The target is a DUF5640 domain-containing protein from Flavobacteriales.

Target sequence: MKKRLFYGIFLLMSLFSCERIIDNYWKEQERKNYTSPYMGTWTGTYTGDERGTFTLEVGKSGYIKRVTRTSGTFYEEQSMGCVMHDGTLQQVYSGDSKFMIQGSLRFGKGEWKKEGQRGTWVATRR

Starting nanobody, numbered sequentially: DVQLVESGGGLVQPGGSLRLSCAASESTFSNFAMAWYRQGPGEQRELVAVIFFTGRALYADSVKGRFTISRDNAKNMVYLLMSNLRPEDTAVYYCNRLESEPWGQGTQVTVSS

Computed backbone of the complex, before any changes:
């Protein structure tokens, strides 16, 4: 029973996109003044096949309004991705560099991937 | 220093149309989600539409089907095409990166017979 409930909850969460999070924010803002538990600026480092630093600026909705990444002289920034209520990162992906991070801000860690390269990251909120 | 200049507002009759424009000076504009907000008399500023850097868009229920947000990344422009306008659409309209500050001057839209 718990296993089936867990799969059901996981499947429902995996069907939601960052667009759904923004839509829900509009409804909650009008009625309940929702604020994401992960709102704020997160600073992290990543290592493995490559190393560097990154930041995530998480808004009230859980939308990540700015992602920065630095590796040597390389720099990129964008606004894409979101943080689910449970801390899970969704859609944090650069189409240009193919850099993607997955994991949890609840635990402040996870994995990254970029065209066959991979590694881990850690982050803390300022 | 990011500057946002809204334009295209004016006086229009109910049922009419307007196209708002937003010019941004930031060279990394294409990598950010952009949004239109509005603030009516005595009201708080509310989110109206969002366009992600991928071109996908979201709308407030009150304007869905009537308003269209679009972007031209080569020109650092965002547009809001408003059709079938209603008196309750009367507001100052603002453009910005989603959930960001500061705000520009905005552009006034007045829907009145």
């Amino acid at each position: 029973m718990k296993k089936r409930l867990f799969y059901g909850i996981f499947l429902l969460m995996s069907l939601f996109s960052c667009e759904r999070i923004i839509d829900n924010y509009w409804k909650e803002q009008e009625r309940k003044n929702y604020t994401s538990p992960y709102m704020g600026t997160w600073t992290g480092t990543y290592t493995g096949d490559e190393r560097g630093t990154f930041t995530l600026e998480v808004g009230k909705s859980g939308y990540i309004k700015r992602v920065t990444r630095t590796s040597g002289t390389f720099y990129e920034e964008q606004s894409m991705g979101c943080v689910m209520h449970d801390g899970t990162l969704q859609q944090v992906y650069s189409g240009d560099s193919k850099f993607m991070i997955q994991g949890s801000l609840r635990f402040g860690k996870g994995e990254w991937k970029k065209e066959g390269q991979r590694g881990t990251w850690v982050a803390t909120r300022r | 220093d990011v500057q946002l200049v809204e334009s295209g507002g004016g006086l229009v009759q109910p049922g009419g149309s307007l196209r708002l424009s937003c010019a941004a000076s930031e060279s990394t504009f294409s990598n950010f989600a952009m949004a239109w907000y509005r603030q009516g008399p005595g009201e708080q500023r509310e989110l109206v539409a969002v366009i992600f850097f991928t071109g996908r868009a979201l709308y407030a229920d009150s304007v869905k089907g009537r308003f269209t947000i679009s972007r031209d990344n080569a020109k650092n422009m965002v547009y809001l095409l408003m059709s079938n306008l209603r008196p309750e659409d009367t507001a100052v309209y603002y453009c910005n990166r989603l959930e960001s500050e500061p705000w520009g001057q905005g552009t006034q839209v007045t829907v009145s017979s």

Every structure, gain, loss and neutral result described here was computed rather than measured.

## Round 1: F53Y

F53Y, in CDR2, was predicted to bind better and was kept. The phenylalanine had rested against the target's M80, whereas the tyrosine only grazed S79, which hardly explains a gain. The benefit may have arisen elsewhere: binder D61 gained a salt bridge to target K27, and binder E99 a hydrogen bond to the target's S61 backbone.

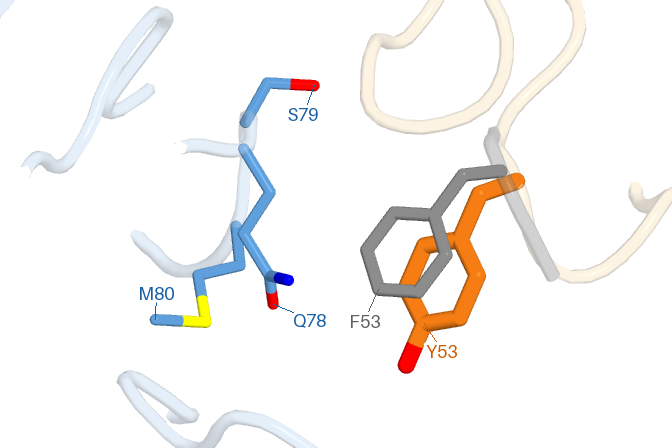
F53Y near Q78, S79 and M80, with the old side chain gray, the new one orange and target residues blue. Only one of the repeated predictions is pictured each time, with dashes for its possible hydrogen bonds; some don't hold up in repeat predictions, and the text doesn't count them.

## Round 2: N31Y/L98W

N31Y/L98W brought a large predicted loss. In CDR1, N31 had engaged the target's E77, Q78 and S79, while L98 in CDR3 lay against target I22 and Y63. The variant could not be placed reliably, so crowding by the larger rings is only a guess.

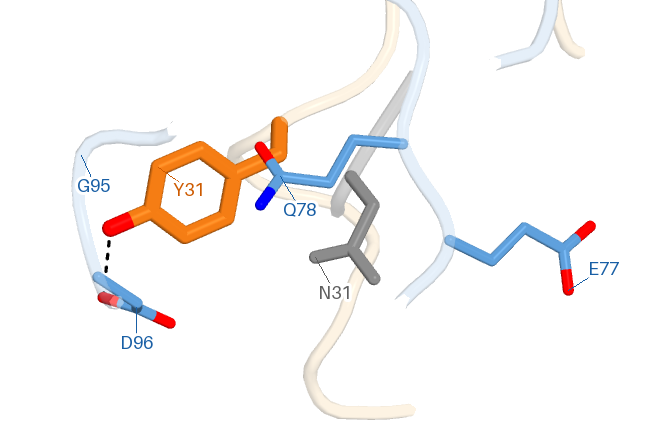
N31Y with target E77, Q78, G95 and D96.

## Round 3: F52M

The CDR2 mutation F52M was predicted to destabilize the complex. Methionine kept the contacts with target I22 and Y63 but lost the one with E19. A flat, rigid ring probably fills this space better than a flexible chain.

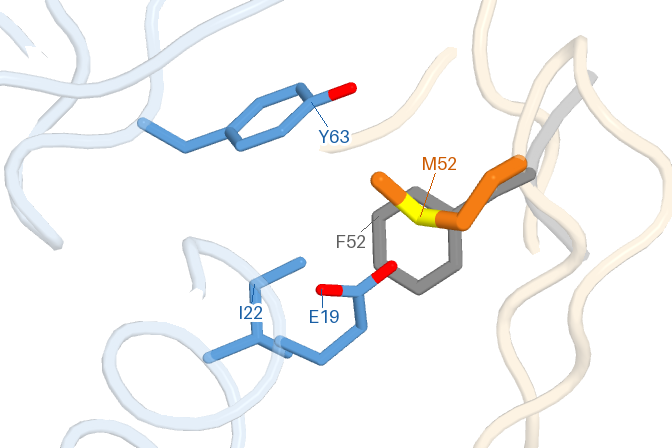
F52M with target E19, I22 and Y63.

## Round 4: A33L/F52W

A33L/F52W was predicted to bind worse. Leucine preserved alanine's contacts with target Y63 and S79, but tryptophan at 52 lost target E19 and Y63, retaining only I22. The salt bridge to target K27 also disappeared. That casts suspicion on the tryptophan, though neither mutation was isolated.

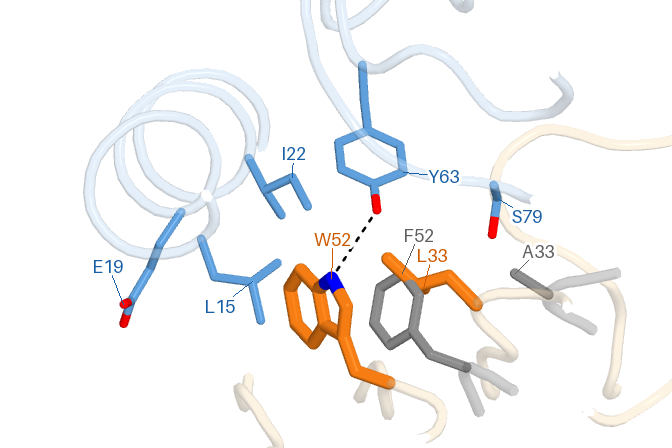
A33L/F52W with target E19, I22, Y63 and S79.

## Round 5: F32N/L98K

F32N/L98K was predicted to destabilize the complex severely, and no dependable binding arrangement emerged. In CDR1, F32 had leaned on target R66, E77, Q78 and S79, while L98 had covered I22 and Y63. Making both side chains polar plausibly removed too much hydrophobic contact.

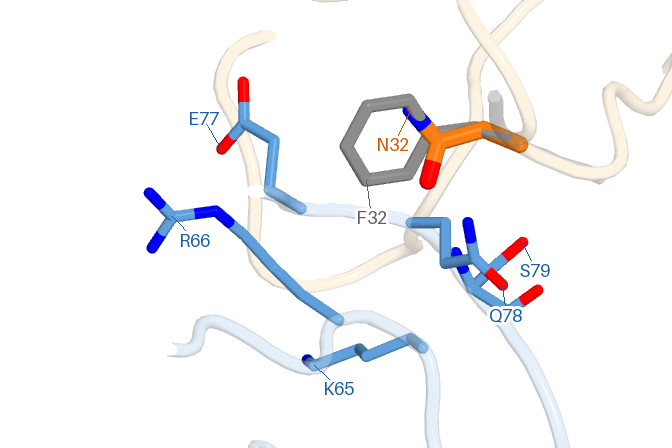
F32N laid onto the earlier design's pose, near target R66, E77, Q78 and S79.

## Round 6: E99D

For E99D, in CDR3, the predicted loss was large. Glutamate had touched target G59 and hydrogen-bonded with K60, S61 and, through its own backbone, K65. Aspartate has the same charge but is one carbon shorter, so reach may matter here, although the variant's position was too uncertain to confirm it.

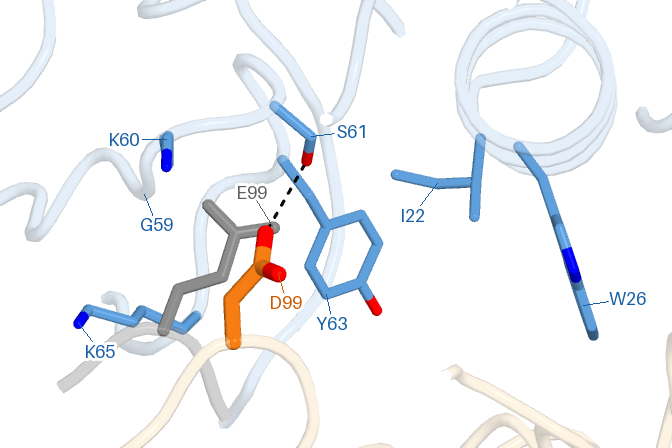
E99D with target G59, K60, S61 and K65.

## Round 7: F32S/T54M

Pairing F32S with T54M gave a predicted loss. Serine traded the ring's broad contact for hydrogen bonds to target S79, and methionine in CDR2 gave up threonine's hydrogen bond to target E19 without finding a stable partner. The binder shifted, gaining contacts with target Y63 and K65 but losing those made by its own N31.

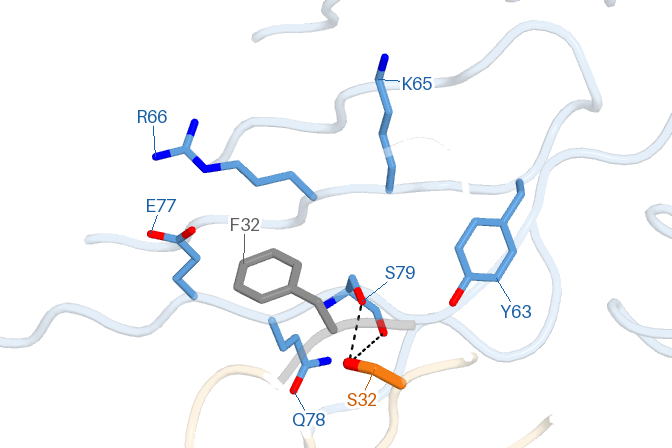
F32S with target R66, E77, Q78 and S79.

## Round 8: N31Y

On its own, N31Y was predicted to bind worse. Tyrosine held on to target Q78 and S79 and reached D96, but asparagine's hydrogen bond to the E77 backbone was gone, as were contacts elsewhere with target R66 and K27. The short amide seems better suited to this strand. The steeper drop in round 2 suggests that L98W did further harm there.

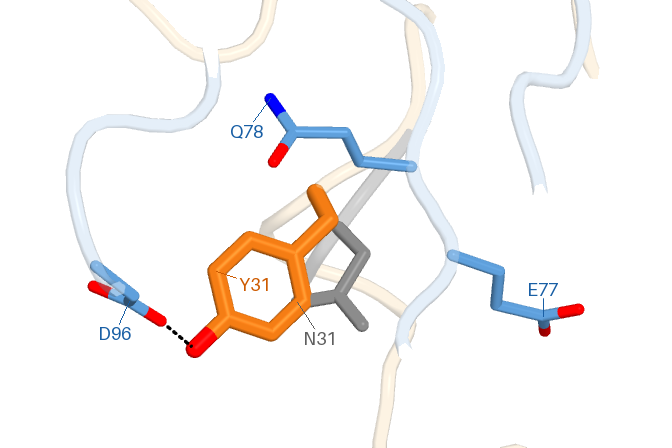
N31Y with target E77, Q78 and D96.

## Round 9: N31I/Y59E

N31I/Y59E was predicted to bind far worse. Isoleucine, whose side chain cannot hydrogen-bond, only skimmed target E77 to S79, and neighboring binder residues F32 and A33 lost contacts with that stretch. Position 59 in CDR2 was peripheral before and after, so a loosened CDR1 is the likelier cause, though the added charge could have contributed.

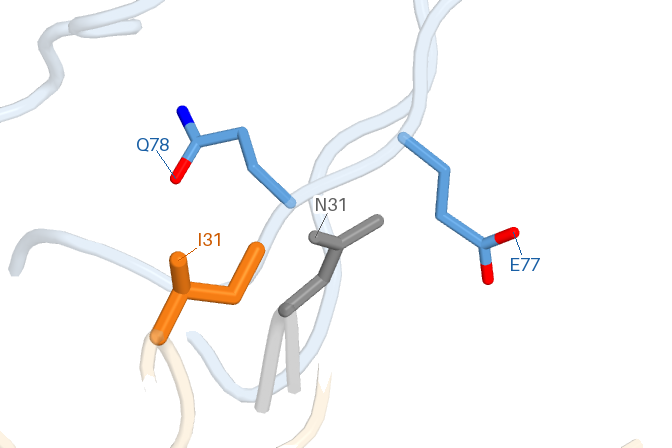
N31I with target E77 and Q78.

## Round 10: E99Q

A large predicted loss followed E99Q. Glutamine kept hydrogen bonds with target S61 and K65, but lost the G59 contact and the bonds to the K60 and S61 backbone. Together with E99D, this suggests that the target loop needs both glutamate's length and its carboxylate, a good acceptor for backbone NH groups.

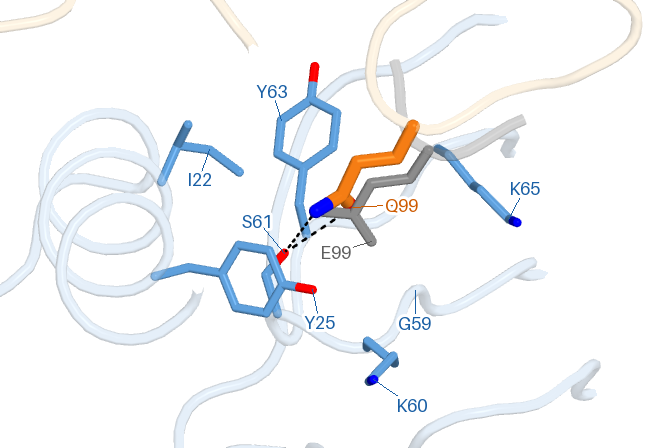
E99Q with target G59, K60, S61 and K65.

## Round 11: F32W/A33T

F32W/A33T was predicted to stabilize the complex, and both mutations joined F53Y in the best design so far. Tryptophan offered a larger ring to the same target patch of R66, E77, Q78 and S79. Threonine kept alanine's contacts and added a hydrogen bond to target Y63, while binder Y53 settled against target Q78, S79 and M80. Either mutation, or both, could account for the gain.

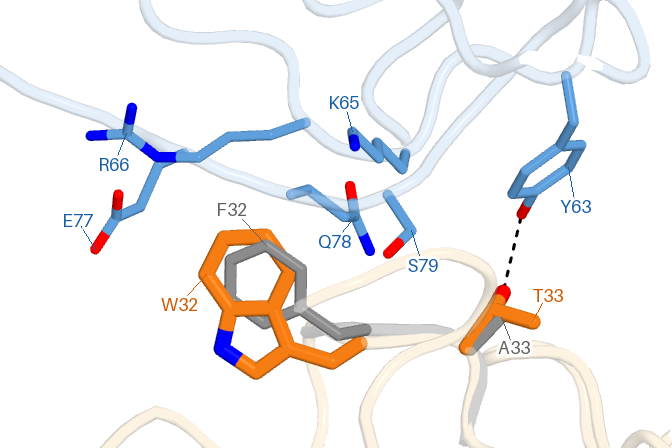
F32W/A33T with target Y63, R66, E77, Q78 and S79.

## Round 12: Y53N/L98F

Y53N/L98F produced a predicted gain and was carried forward. Asparagine exchanged tyrosine's surface contacts for a hydrogen bond to the target's S79 backbone. Phenylalanine met target I22 and Y63 as leucine had, perhaps filling that hydrophobic site more fully. Binder L58 also reached target W26, and binder E99 drew against target K60. The two mutations' shares cannot be separated.

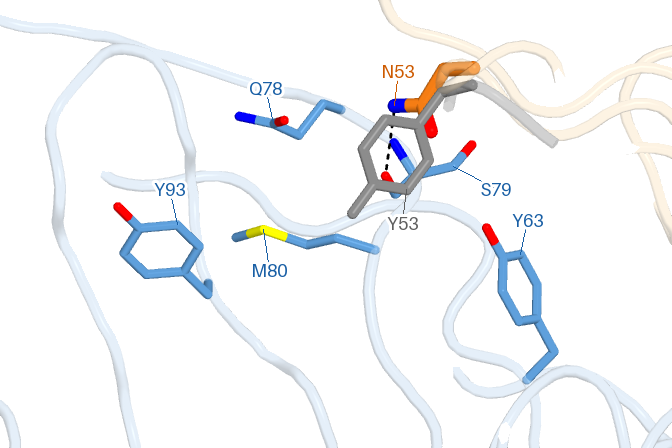
Y53N with target Q78, S79 and M80.

## Round 13: R56S/L58V

R56S/L58V, in CDR2, left predicted binding about the same and was not kept. Serine replaced arginine's salt bridge to target E19 with a hydrogen bond. The shorter valine retained target W26 but lost E19 and I22, suggesting that this part of the interface tolerates trimming.

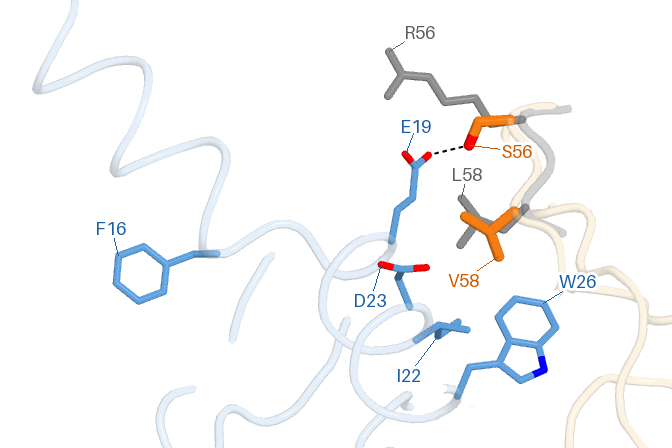
R56S/L58V with target E19, I22 and W26.

## Round 14: N53T/R56I

N53T/R56I was predicted to bind worse than the best design so far. Threonine lost the hydrogen bond to the target's S79 backbone, and isoleucine touched target E19 without a salt bridge. Since that bridge had seemed dispensable in round 13, position 53 is the more likely source of the loss.

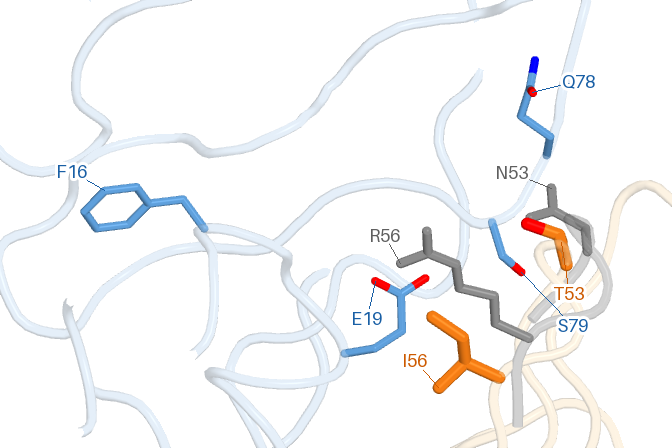
N53T/R56I with target E19, Q78 and S79.

## Round 15: F52L/F98R

F52L/F98R was predicted to destabilize the complex greatly. Both phenylalanines had pressed against target I22 and Y63, and the variant yielded no trustworthy placement. Removing two rings while bringing a charge to a hydrophobic patch is a plausible explanation.

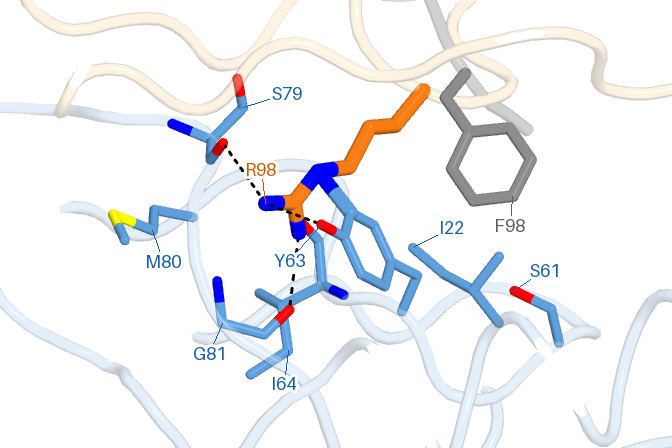
F98R with target I22, S61 and Y63.

## Round 16: R56Q/Y59F

With R56Q/Y59F, predicted binding was essentially unchanged, and the pair was set aside. Glutamine stayed against target E19 without the salt bridge, again suggesting that the charge is optional. Either ring at binder position 59 merely brushed target W26.

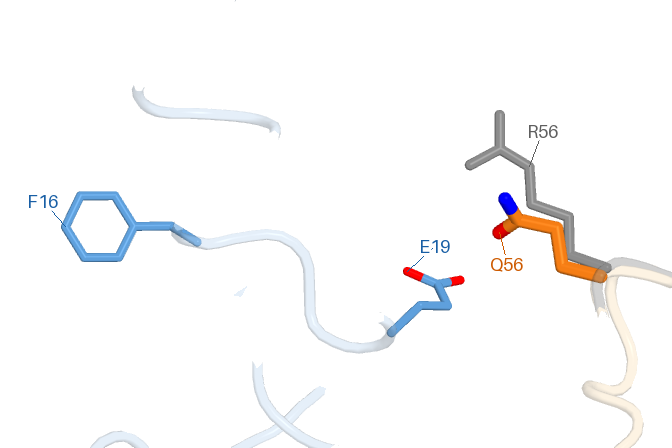
R56Q with target F16 and E19.

## The final design

The best design overall came from round 12: DVQLVESGGGLVQPGGSLRLSCAASESTFSNWTMAWYRQGPGEQRELVAVIFNTGRALYADSVKGRFTISRDNAKNMVYLLMSNLRPEDTAVYYCNRFESEPWGQGTQVTVSS

It carried F32W/A33T/F53N/L98F and was predicted to bind far better than the starting nanobody, with moderate confidence in the modelled interface.

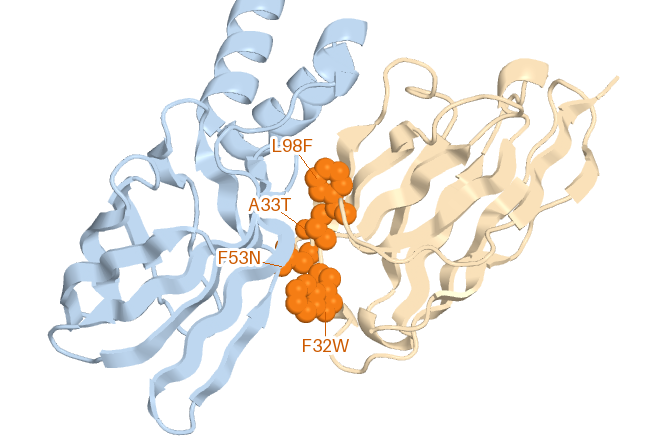
The final complex, with the target pale blue, the binder pale orange and the side chains that differ from the start as orange spheres.

## What this target wants

Along the target's E77 to S79, the predictions favor asparagine at binder position 31 and a large aromatic at 32. Tryptophan there did well alongside T33, which hydrogen-bonded to target Y63. Over target I22 and Y63, they favor phenylalanine at binder positions 52 and 98, the latter paired with N53 and its bond to the target's S79 backbone. Around target G59 to S61, they strongly favor glutamate at binder position 99.

Binder positions 56 and 58 appear more forgiving. The changes to avoid, by these predictions, are shortening or neutralizing E99, putting a bulky or hydrophobic residue at 31, and replacing F52. Small polar residues at 32, and tryptophan or a positive charge at 98, also look unfavorable, though each was tried only alongside another mutation.